# Tuning a nanobody against a Magasanikbacteria Fe-S cluster protein

Target, an Fe-S cluster protein (possibly just one domain) from Candidatus Magasanikbacteria bacterium: MDDILYKEYILELHRNPLHKKVVPNAQMEAKEVNTSCGDEISVQIYSNTQGVIEDIGHQGQGCAISQAAVSLLTDFCLGKSVREVVNITDEEMVTMLGIHISYARKNCALLGLKALQHAITNTTI

Starting binder, a 114-residue nanobody: DVQLQESGGGLVQAGGSLRLSCAASGSLLSMITVGWWRQAPGKEREFVARIIGGALPDLADSVKGRFTISIDSAENTLALQMNRLKPEDTAVYYCFARLLSEYWGQGTQVTVSS

A model of the two together, with the target as the first chain:
């Protein structure tokens, strides 16, 4: 079962990603690169004055895991507060994927989360 | 195609509990998202609860602490446990699943009387 690591929805998200776009007027933005393989993900966020995320998007390229993860992450974050999403844990991100992630692939799964967190902390600090 | 069928709706007094169930013809654990949406008279359909990747629950703020969502993998059913129900929870509740396409159930009525 788990030898089918690339379940249909992982491949579908790679083919038809969620929220892969430029966000007009984004206030928060960051890019992360996995220097071991050259994967890169940027995240852009537009929030309202109450801190609620009204638009969120990602760009970049990488393995199926990193791209599926950032698709799920950005979909999860839309409509939530910036304060909430900055505290998403590594464990929660891995849980969204619904598959076992080896230690060696953990950086792929977390690349988009790091970009999101840095987009928030770089701008507000 | 995935077929979804809800059950468990009904009339309940405020403060009471109700458990909705959704039977699916395809594996719920294989879906990107499965969940519940609701629509009250005169309002747009709104999100209630979902499970992402077969494992991560996400609940709307209005139901956090009162509702619980789960998958019974042995029965291949999606459940919504609704506690401390309020009149504003009155709505038709729809089961929802997504993989390549979106699939919706027919809905089940929940009515909460004061």
């Amino acid at each position: 079962m788990d030898d089918i690591l690339y379940k249909e929805y992982i491949l579908e998200l790679h083919r038809n990603p969620l929220h892969k776009k430029v966000v007009p007027n984004a206030q928060m933005e960051a890019k992360e690169v996995n220097t071991s393989c050259g994967d890169e993900i940027s995240v852009q966020i537009y929030s309202n004055t109450q801190g609620v995320i009204e638009d969120i998007g990602h760009q970049g390229q990488g393995c199926a895991i990193s791209q599926a993860a950032v698709s799920l992450l950005t979909d999860f974050c839309l409509g939530k507060s910036v304060r909430e999403v900055v505290n998403i844990t590594d464990e929660e991100m891995v849980t969204m994927l619904g598959i076992h992630i080896s230690y060696a692939r953990k950086n792929c799964a977390l690349l988009g989360l790091k970009a999101l967190q840095h987009a928030i902390t770089n701008t507000t600090i | 195609d995935v077929q979804l069928q809800e059950s468990g709706g009904g009339l309940v007094q405020a403060g009471g509990s109700l458990r909705l169930s959704c039977a699916a013809s395809g594996s719920l654990l294989s879906m990107i998202t499965v969940g519940w949406w609701r629509q009250a008279p005169g309002k747009e359909r709104e999100f209630v609860a979902r499970i992402i990747g077969g494992a991560l629950p996400d609940l709307a703020d209005s139901v956090k602490g009162r509702f619980t969502i789960s998958i019974d993998s042995a029965e291949n059913t999606l459940a919504l446990q609704m506690n401390r129900l309020k009149p504003e929870d009155t709505a038709v509740y729809y089961c929802f699943a997504r993989l390549l396409s979106e699939y919706w159930g027919q809905g089940t009525q929940v009515t909460v009387s004061s």

The site is mostly helical. On one side, the target's Tyr9 meets the binder's Ile32 (CDR1) and Leu99 (CDR3). On the other, the target's Phe76, Thr95 and Met96 form a largely nonpolar patch under CDR2. The target's Asp75, Lys80 and Glu84 make salt bridges with the binder's Arg98, Asp58 and Lys64, respectively.

All structures and binding outcomes here are computed predictions, not measurements. Numbering is sequential along each chain, with no antibody scheme. Each trial changes one binder residue in the best design so far, which I call the baseline.

## The CDR3 and CDR2 loops

Trial 1 is L99I, in CDR3, where leucine packs against the target's Tyr9. In the presence of L99I, predicted binding appears diminished. The variant has no reliable pose to inspect. Isoleucine is just as greasy but branches nearer the backbone, so shape probably matters here.

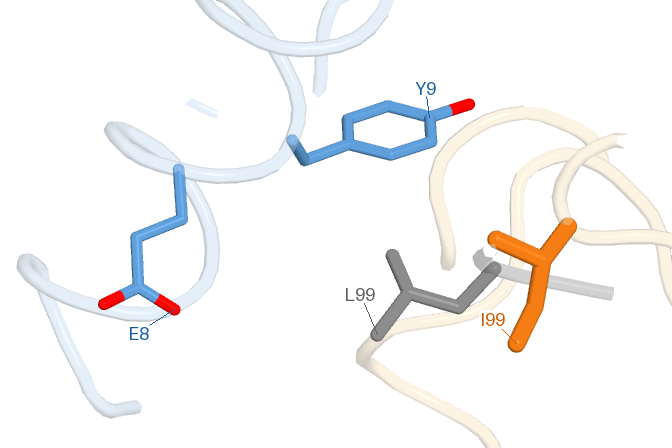
L99I beside the target's Glu8 and Tyr9, with the old side chain gray, the new one orange and target residues blue. These views use one predicted model apiece and draw its polar contacts as dashes; only those that persist from model to model count as bonds in the text.

Trial 2 is A55V, at a CDR2 alanine that only grazes the target's Thr95. Under A55V, predicted affinity moves downward. The binder cannot be placed with confidence, so contacts offer no explanation, though a branched side chain may suit this loop poorly.

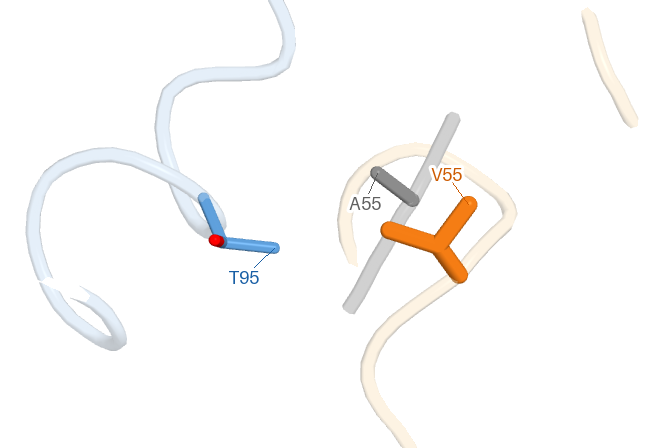
A55V beside the target's Thr95.

Trial 3, I52E, replaces a CDR2 isoleucine resting on the target's Phe76 and Met96. I52E is predicted to weaken binding, and no dependable pose emerges. Burying a carboxylate against nonpolar side chains is costly, and the target's nearby Asp75 could add repulsion.

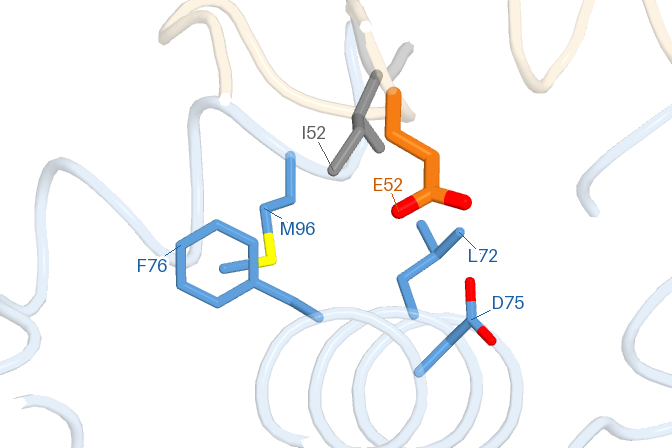
The I52E variant laid onto the earlier pose, with the target's Leu72, Asp75, Phe76 and Met96.

Trial 4 is L100S, at a CDR3 leucine that just brushes the target's Glu12. This one comes out as a predicted improvement on the baseline and is carried forward. Serine hardly touches Glu12 either, but the binder's Ile52, Ala55 and Leu99 gain packing on the target's Leu72, Thr95 and Glu8, respectively. The benefit looks indirect: shedding a little-used hydrophobic group may let the loops settle.

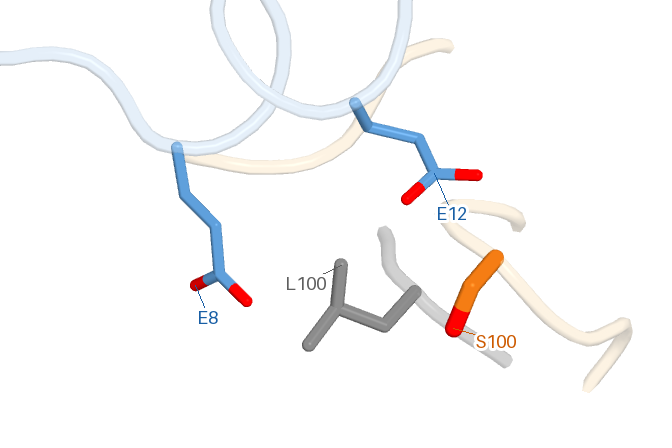
L100S near the target's Glu8 and Glu12.

Trial 5 is L99S, with Leu99 now lying against the target's Glu8, Tyr9 and Glu12. The variant's affinity is estimated to be far lower than the baseline's. There is no trustworthy pose, but serine presumably lacks the reach and nonpolar surface to cover the tyrosine ring.

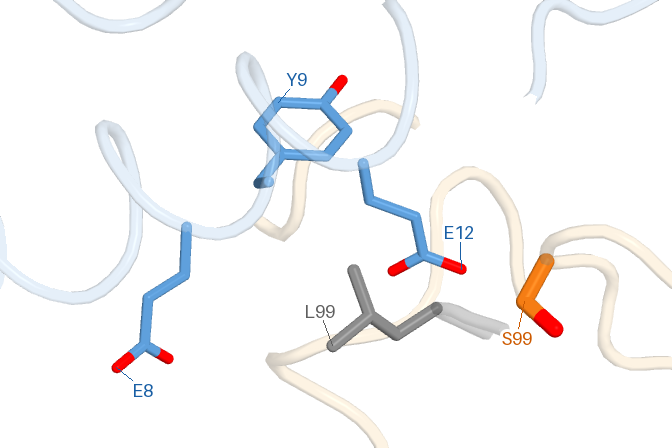
L99S with the target's Glu8, Tyr9 and Glu12.

## Around the target's Tyr9

Trial 6 is G53S, at a CDR2 glycine in light contact with the target's Tyr9, Met96, Leu97 and Gly98. With G53S, predicted binding appears enhanced, and this becomes the baseline. Ser53 packs on Tyr9 and hydrogen-bonds to the backbone of Met96. A small polar side chain seems to fill the gap well enough to outweigh the loss of the binder's Ile52 and Ala55 packing on the target's Leu72 and Thr95.

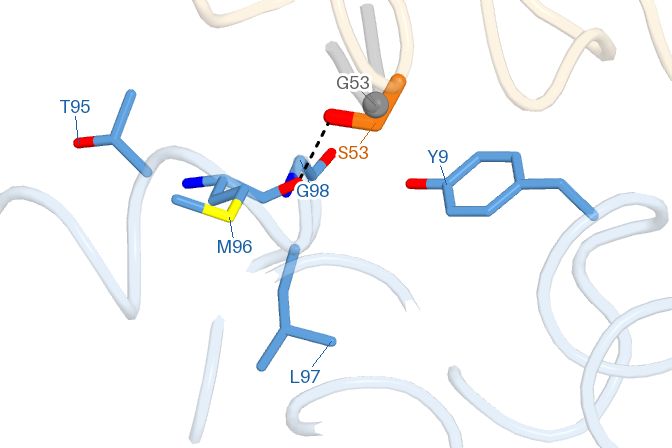
G53S among the target's Tyr9, Thr95, Met96, Leu97 and Gly98.

Trial 7 is M31H, in CDR1, where methionine only skims the target's Tyr9. Under M31H, modelled affinity drops. Histidine is equally peripheral, but the binder's neighboring Ile32 loses its packing on Tyr9, suggesting that position 31 helps shape the loop.

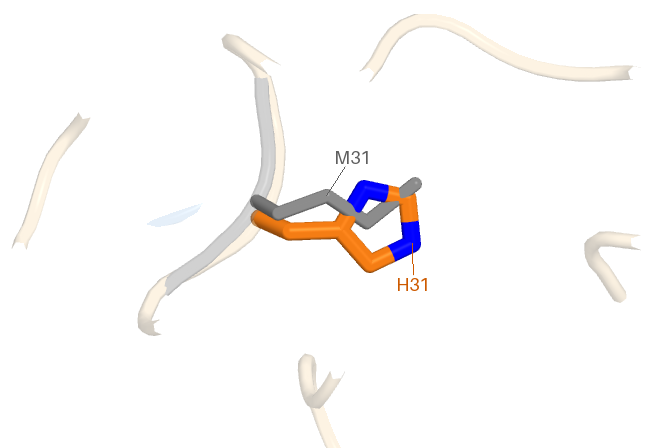
M31H, with no target residue close enough to be drawn.

Trial 8, S53W, replaces the serine that meets the target's Tyr9 and the Met96 backbone. S53W is predicted to weaken binding greatly, and the pose becomes uncertain. A gap that accepts glycine or serine probably cannot hold an indole ring, and the hydroxyl is gone too.

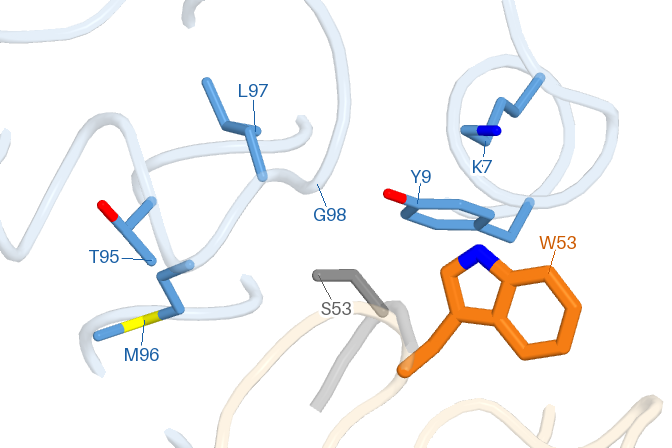
S53W with the target's Lys7, Tyr9, Thr95, Met96, Leu97 and Gly98.

## Near the target's Lys80 and Glu12

Trial 9 is D58S. This CDR2 aspartate packs on the target's Phe76 and pairs with its Lys80. The prediction is a large regression from the baseline. Serine keeps the Phe76 contact but loses the salt bridge. The binder's Arg50 also loses its bridge to the target's Asp75, although it escapes a close approach to Lys80, and Leu99 comes off the target's Glu8. New hydrogen bonds from the binder's Thr33, Arg50 and Leu59 apparently cannot replace the charge pairs.

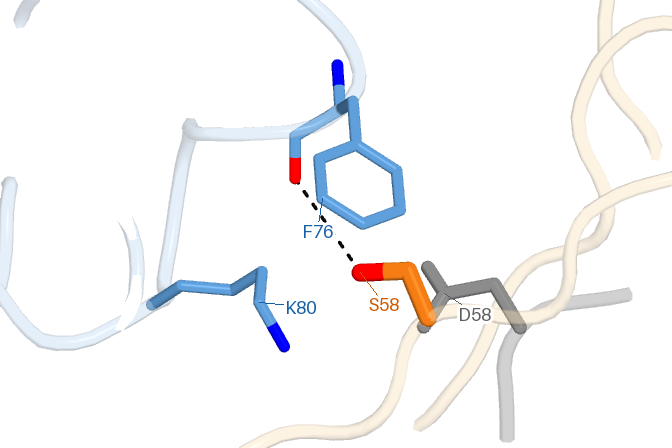
D58S beside the target's Phe76 and Lys80.

Trial 10, L99R, replaces the leucine spanning the target's Glu8, Tyr9 and Glu12. Affinity is estimated to fall far below the baseline's. Arginine forms a salt bridge with Glu12, but it no longer packs on Glu8 or Tyr9, and the whole binder shifts. Despite fresh contacts elsewhere, the binder's Arg50 loses the target's Asp75 and Leu56 loses Phe76. An attractive charge pair seems a poor trade for the original fit.

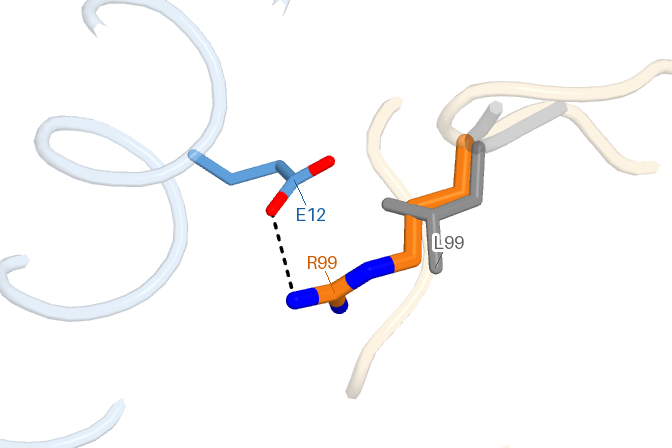
L99R and the target's Glu12, with the old binder laid onto the new pose.

Trial 11 is D58T, again at the aspartate touching the target's Phe76 and Lys80. In the presence of D58T, computed binding appears sharply diminished, with no convincing pose. Threonine and serine are both neutral, which points to the negative charge as the feature that counts.

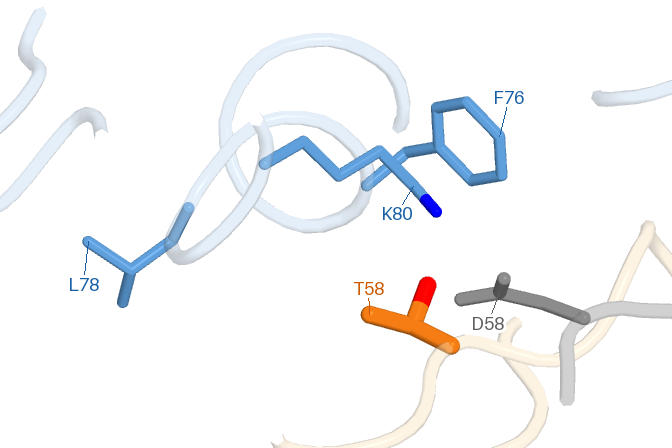
D58T with the target's Phe76, Leu78 and Lys80.

## The Phe76 and Met96 patch, and CDR3

Trial 12 is I52V, at the isoleucine packed on the target's Phe76. Under I52V, predicted affinity moves steeply downward. Valine only grazes the target's Leu72, Phe76 and Met96, and the binder's Ile32 slips off Tyr9. Taken with I52E, this suggests the position needs both nonpolar character and enough length.

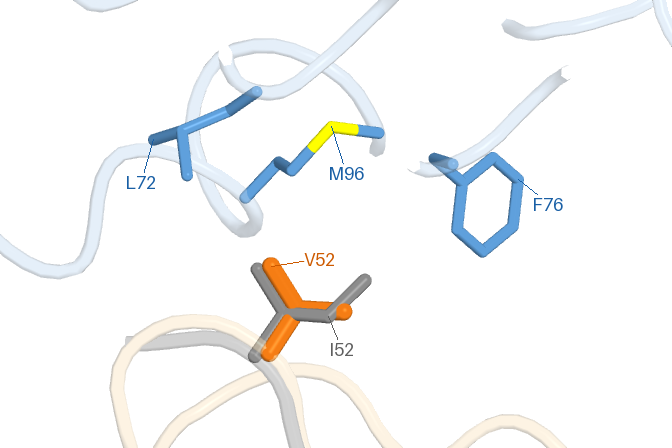
I52V facing the target's Leu72, Phe76 and Met96.

Trial 13 is L56F, at a CDR2 leucine lying across the target's Phe76, Thr95 and Met96. L56F is predicted to improve binding greatly and becomes the baseline. Phenylalanine keeps those contacts and extends to the target's Glu92. The binder's Ile52 regains Leu72 and Met96, and its Ser30 forms a backbone-to-backbone hydrogen bond with the target's Tyr9. The broad ring likely fills the patch better and seats the whole binder more snugly.

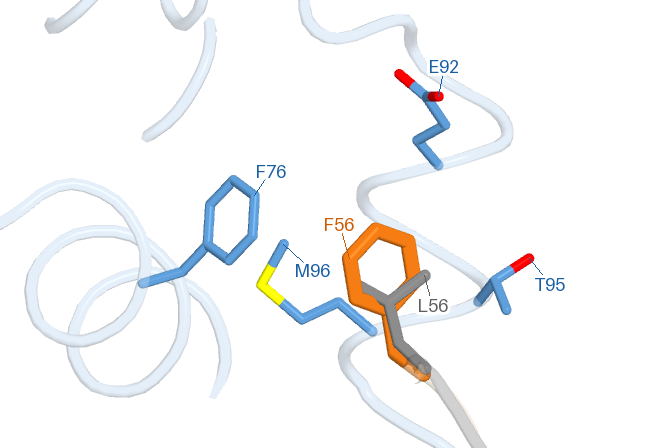
L56F against the target's Phe76, Glu92, Thr95 and Met96.

Trial 14 is S100K, where the CDR3 serine sits at the fringe of the target's Glu12. The prediction is essentially no change, so the baseline keeps serine. Lysine packs on Glu12 but also approaches the target's positively charged Arg15, and the two effects may cancel.

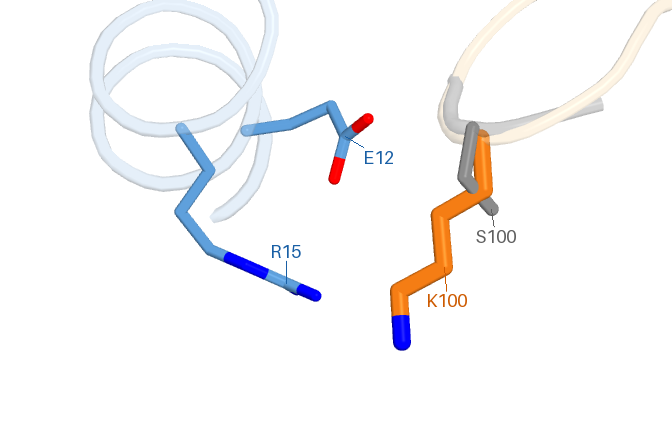
S100K near the target's Glu12 and Arg15.

Trial 15, F56I, replaces the ring covering the target's Phe76, Glu92, Thr95 and Met96. This variant's affinity is estimated to be much lower than the baseline's. Isoleucine holds only Thr95 and Met96. The binder's Ser30 loses its contacts with the target's Glu8 and Tyr9, and Ile52 lets go of Leu72. Hydrophobicity alone seems insufficient to span this patch.

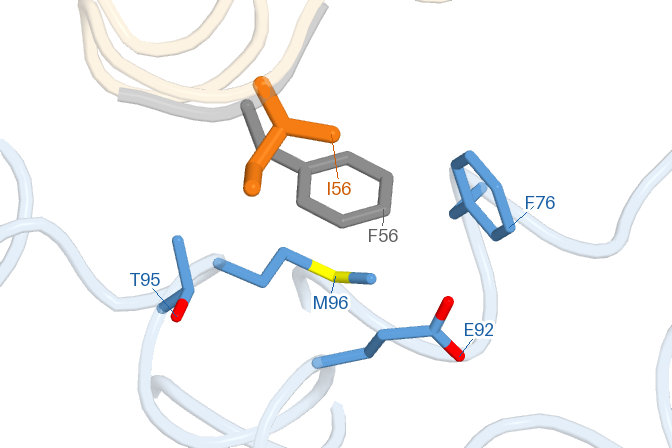
F56I with the target's Phe76, Glu92, Thr95 and Met96.

Trial 16 is L99G, removing the side chain that rests on the target's Glu8, Tyr9 and Glu12. With L99G, predicted binding appears much diminished. Glycine retains only a faint touch on Glu12. The binder's Ser30 loses its hydrogen bond to Tyr9, and its Asp61 drifts close to the target's like-charged Glu84. As with the other replacements here, the likely problem is losing leucine's particular fit.

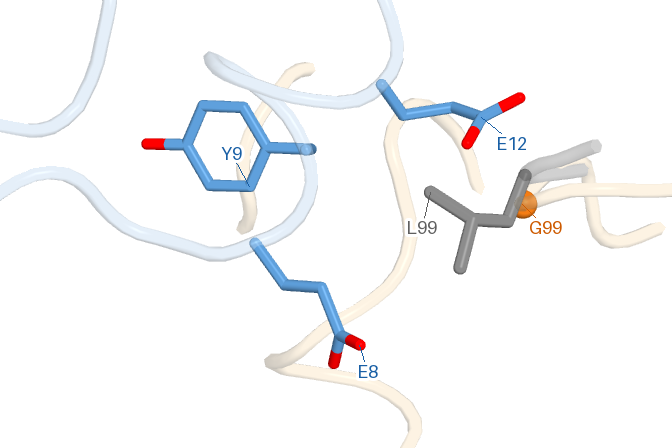
L99G beside the target's Glu8, Tyr9 and Glu12.

Trial 17, F56Y, adds a hydroxyl to the ring on the target's Phe76, Glu92, Thr95 and Met96. Under F56Y, predicted affinity hardly moves, and phenylalanine stays. Tyrosine packs on the same residues, so the ring appears to do the work while the hydroxyl is simply tolerated.

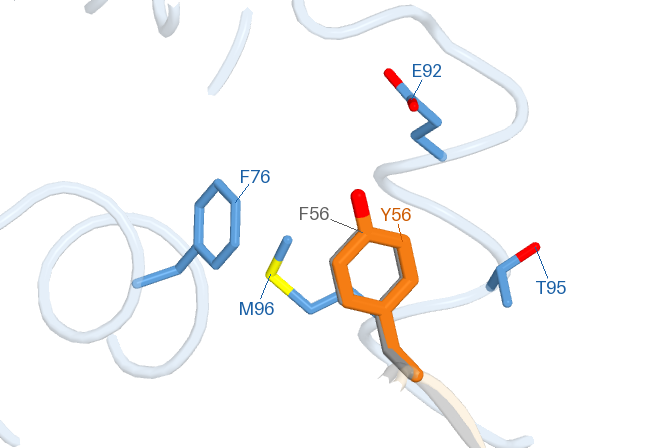
F56Y against the target's Phe76, Glu92, Thr95 and Met96.

## What this target wants

The best design is G53S+L56F+L100S, which has a confidently modelled interface and is predicted to bind far better than the start.

Final sequence: DVQLQESGGGLVQAGGSLRLSCAASGSLLSMITVGWWRQAPGKEREFVARIISGAFPDLADSVKGRFTISIDSAENTLALQMNRLKPEDTAVYYCFARLSSEYWGQGTQVTVSS

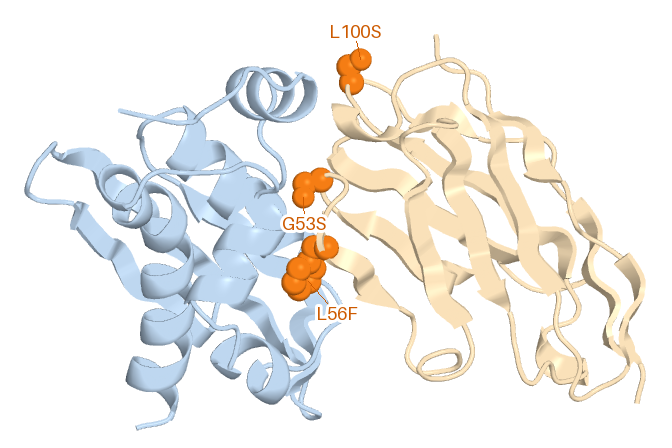
The whole final complex, with the target pale blue, the binder pale orange and the side chains changed by G53S+L56F+L100S as orange spheres.

On the target's Phe76 and Met96 patch, the predictions favor an aromatic ring at binder position 56, either phenylalanine or tyrosine, with isoleucine beside it at 52. Around the target's Tyr9, they favor leucine at 99 and a small serine at 53 that can hydrogen-bond to the Met96 backbone. The binder's Ser30 and Ile32 support that side from CDR1.

They also favor keeping the binder's Asp58 opposite the target's Lys80. The binder's Arg50 and Arg98 both pair with the target's Asp75 in the final model, though neither is varied here. Position 100 is more forgiving, with serine and lysine faring about equally.

The changes to avoid, by these predictions, are a shorter or charged residue at 52, a bulky one at 53, loss of the ring at 56 and a neutral residue at 58. Every replacement tried for Leu99 is disfavored, as are valine at 55 and histidine at 31, even though the original residues at those last two positions make only light contact.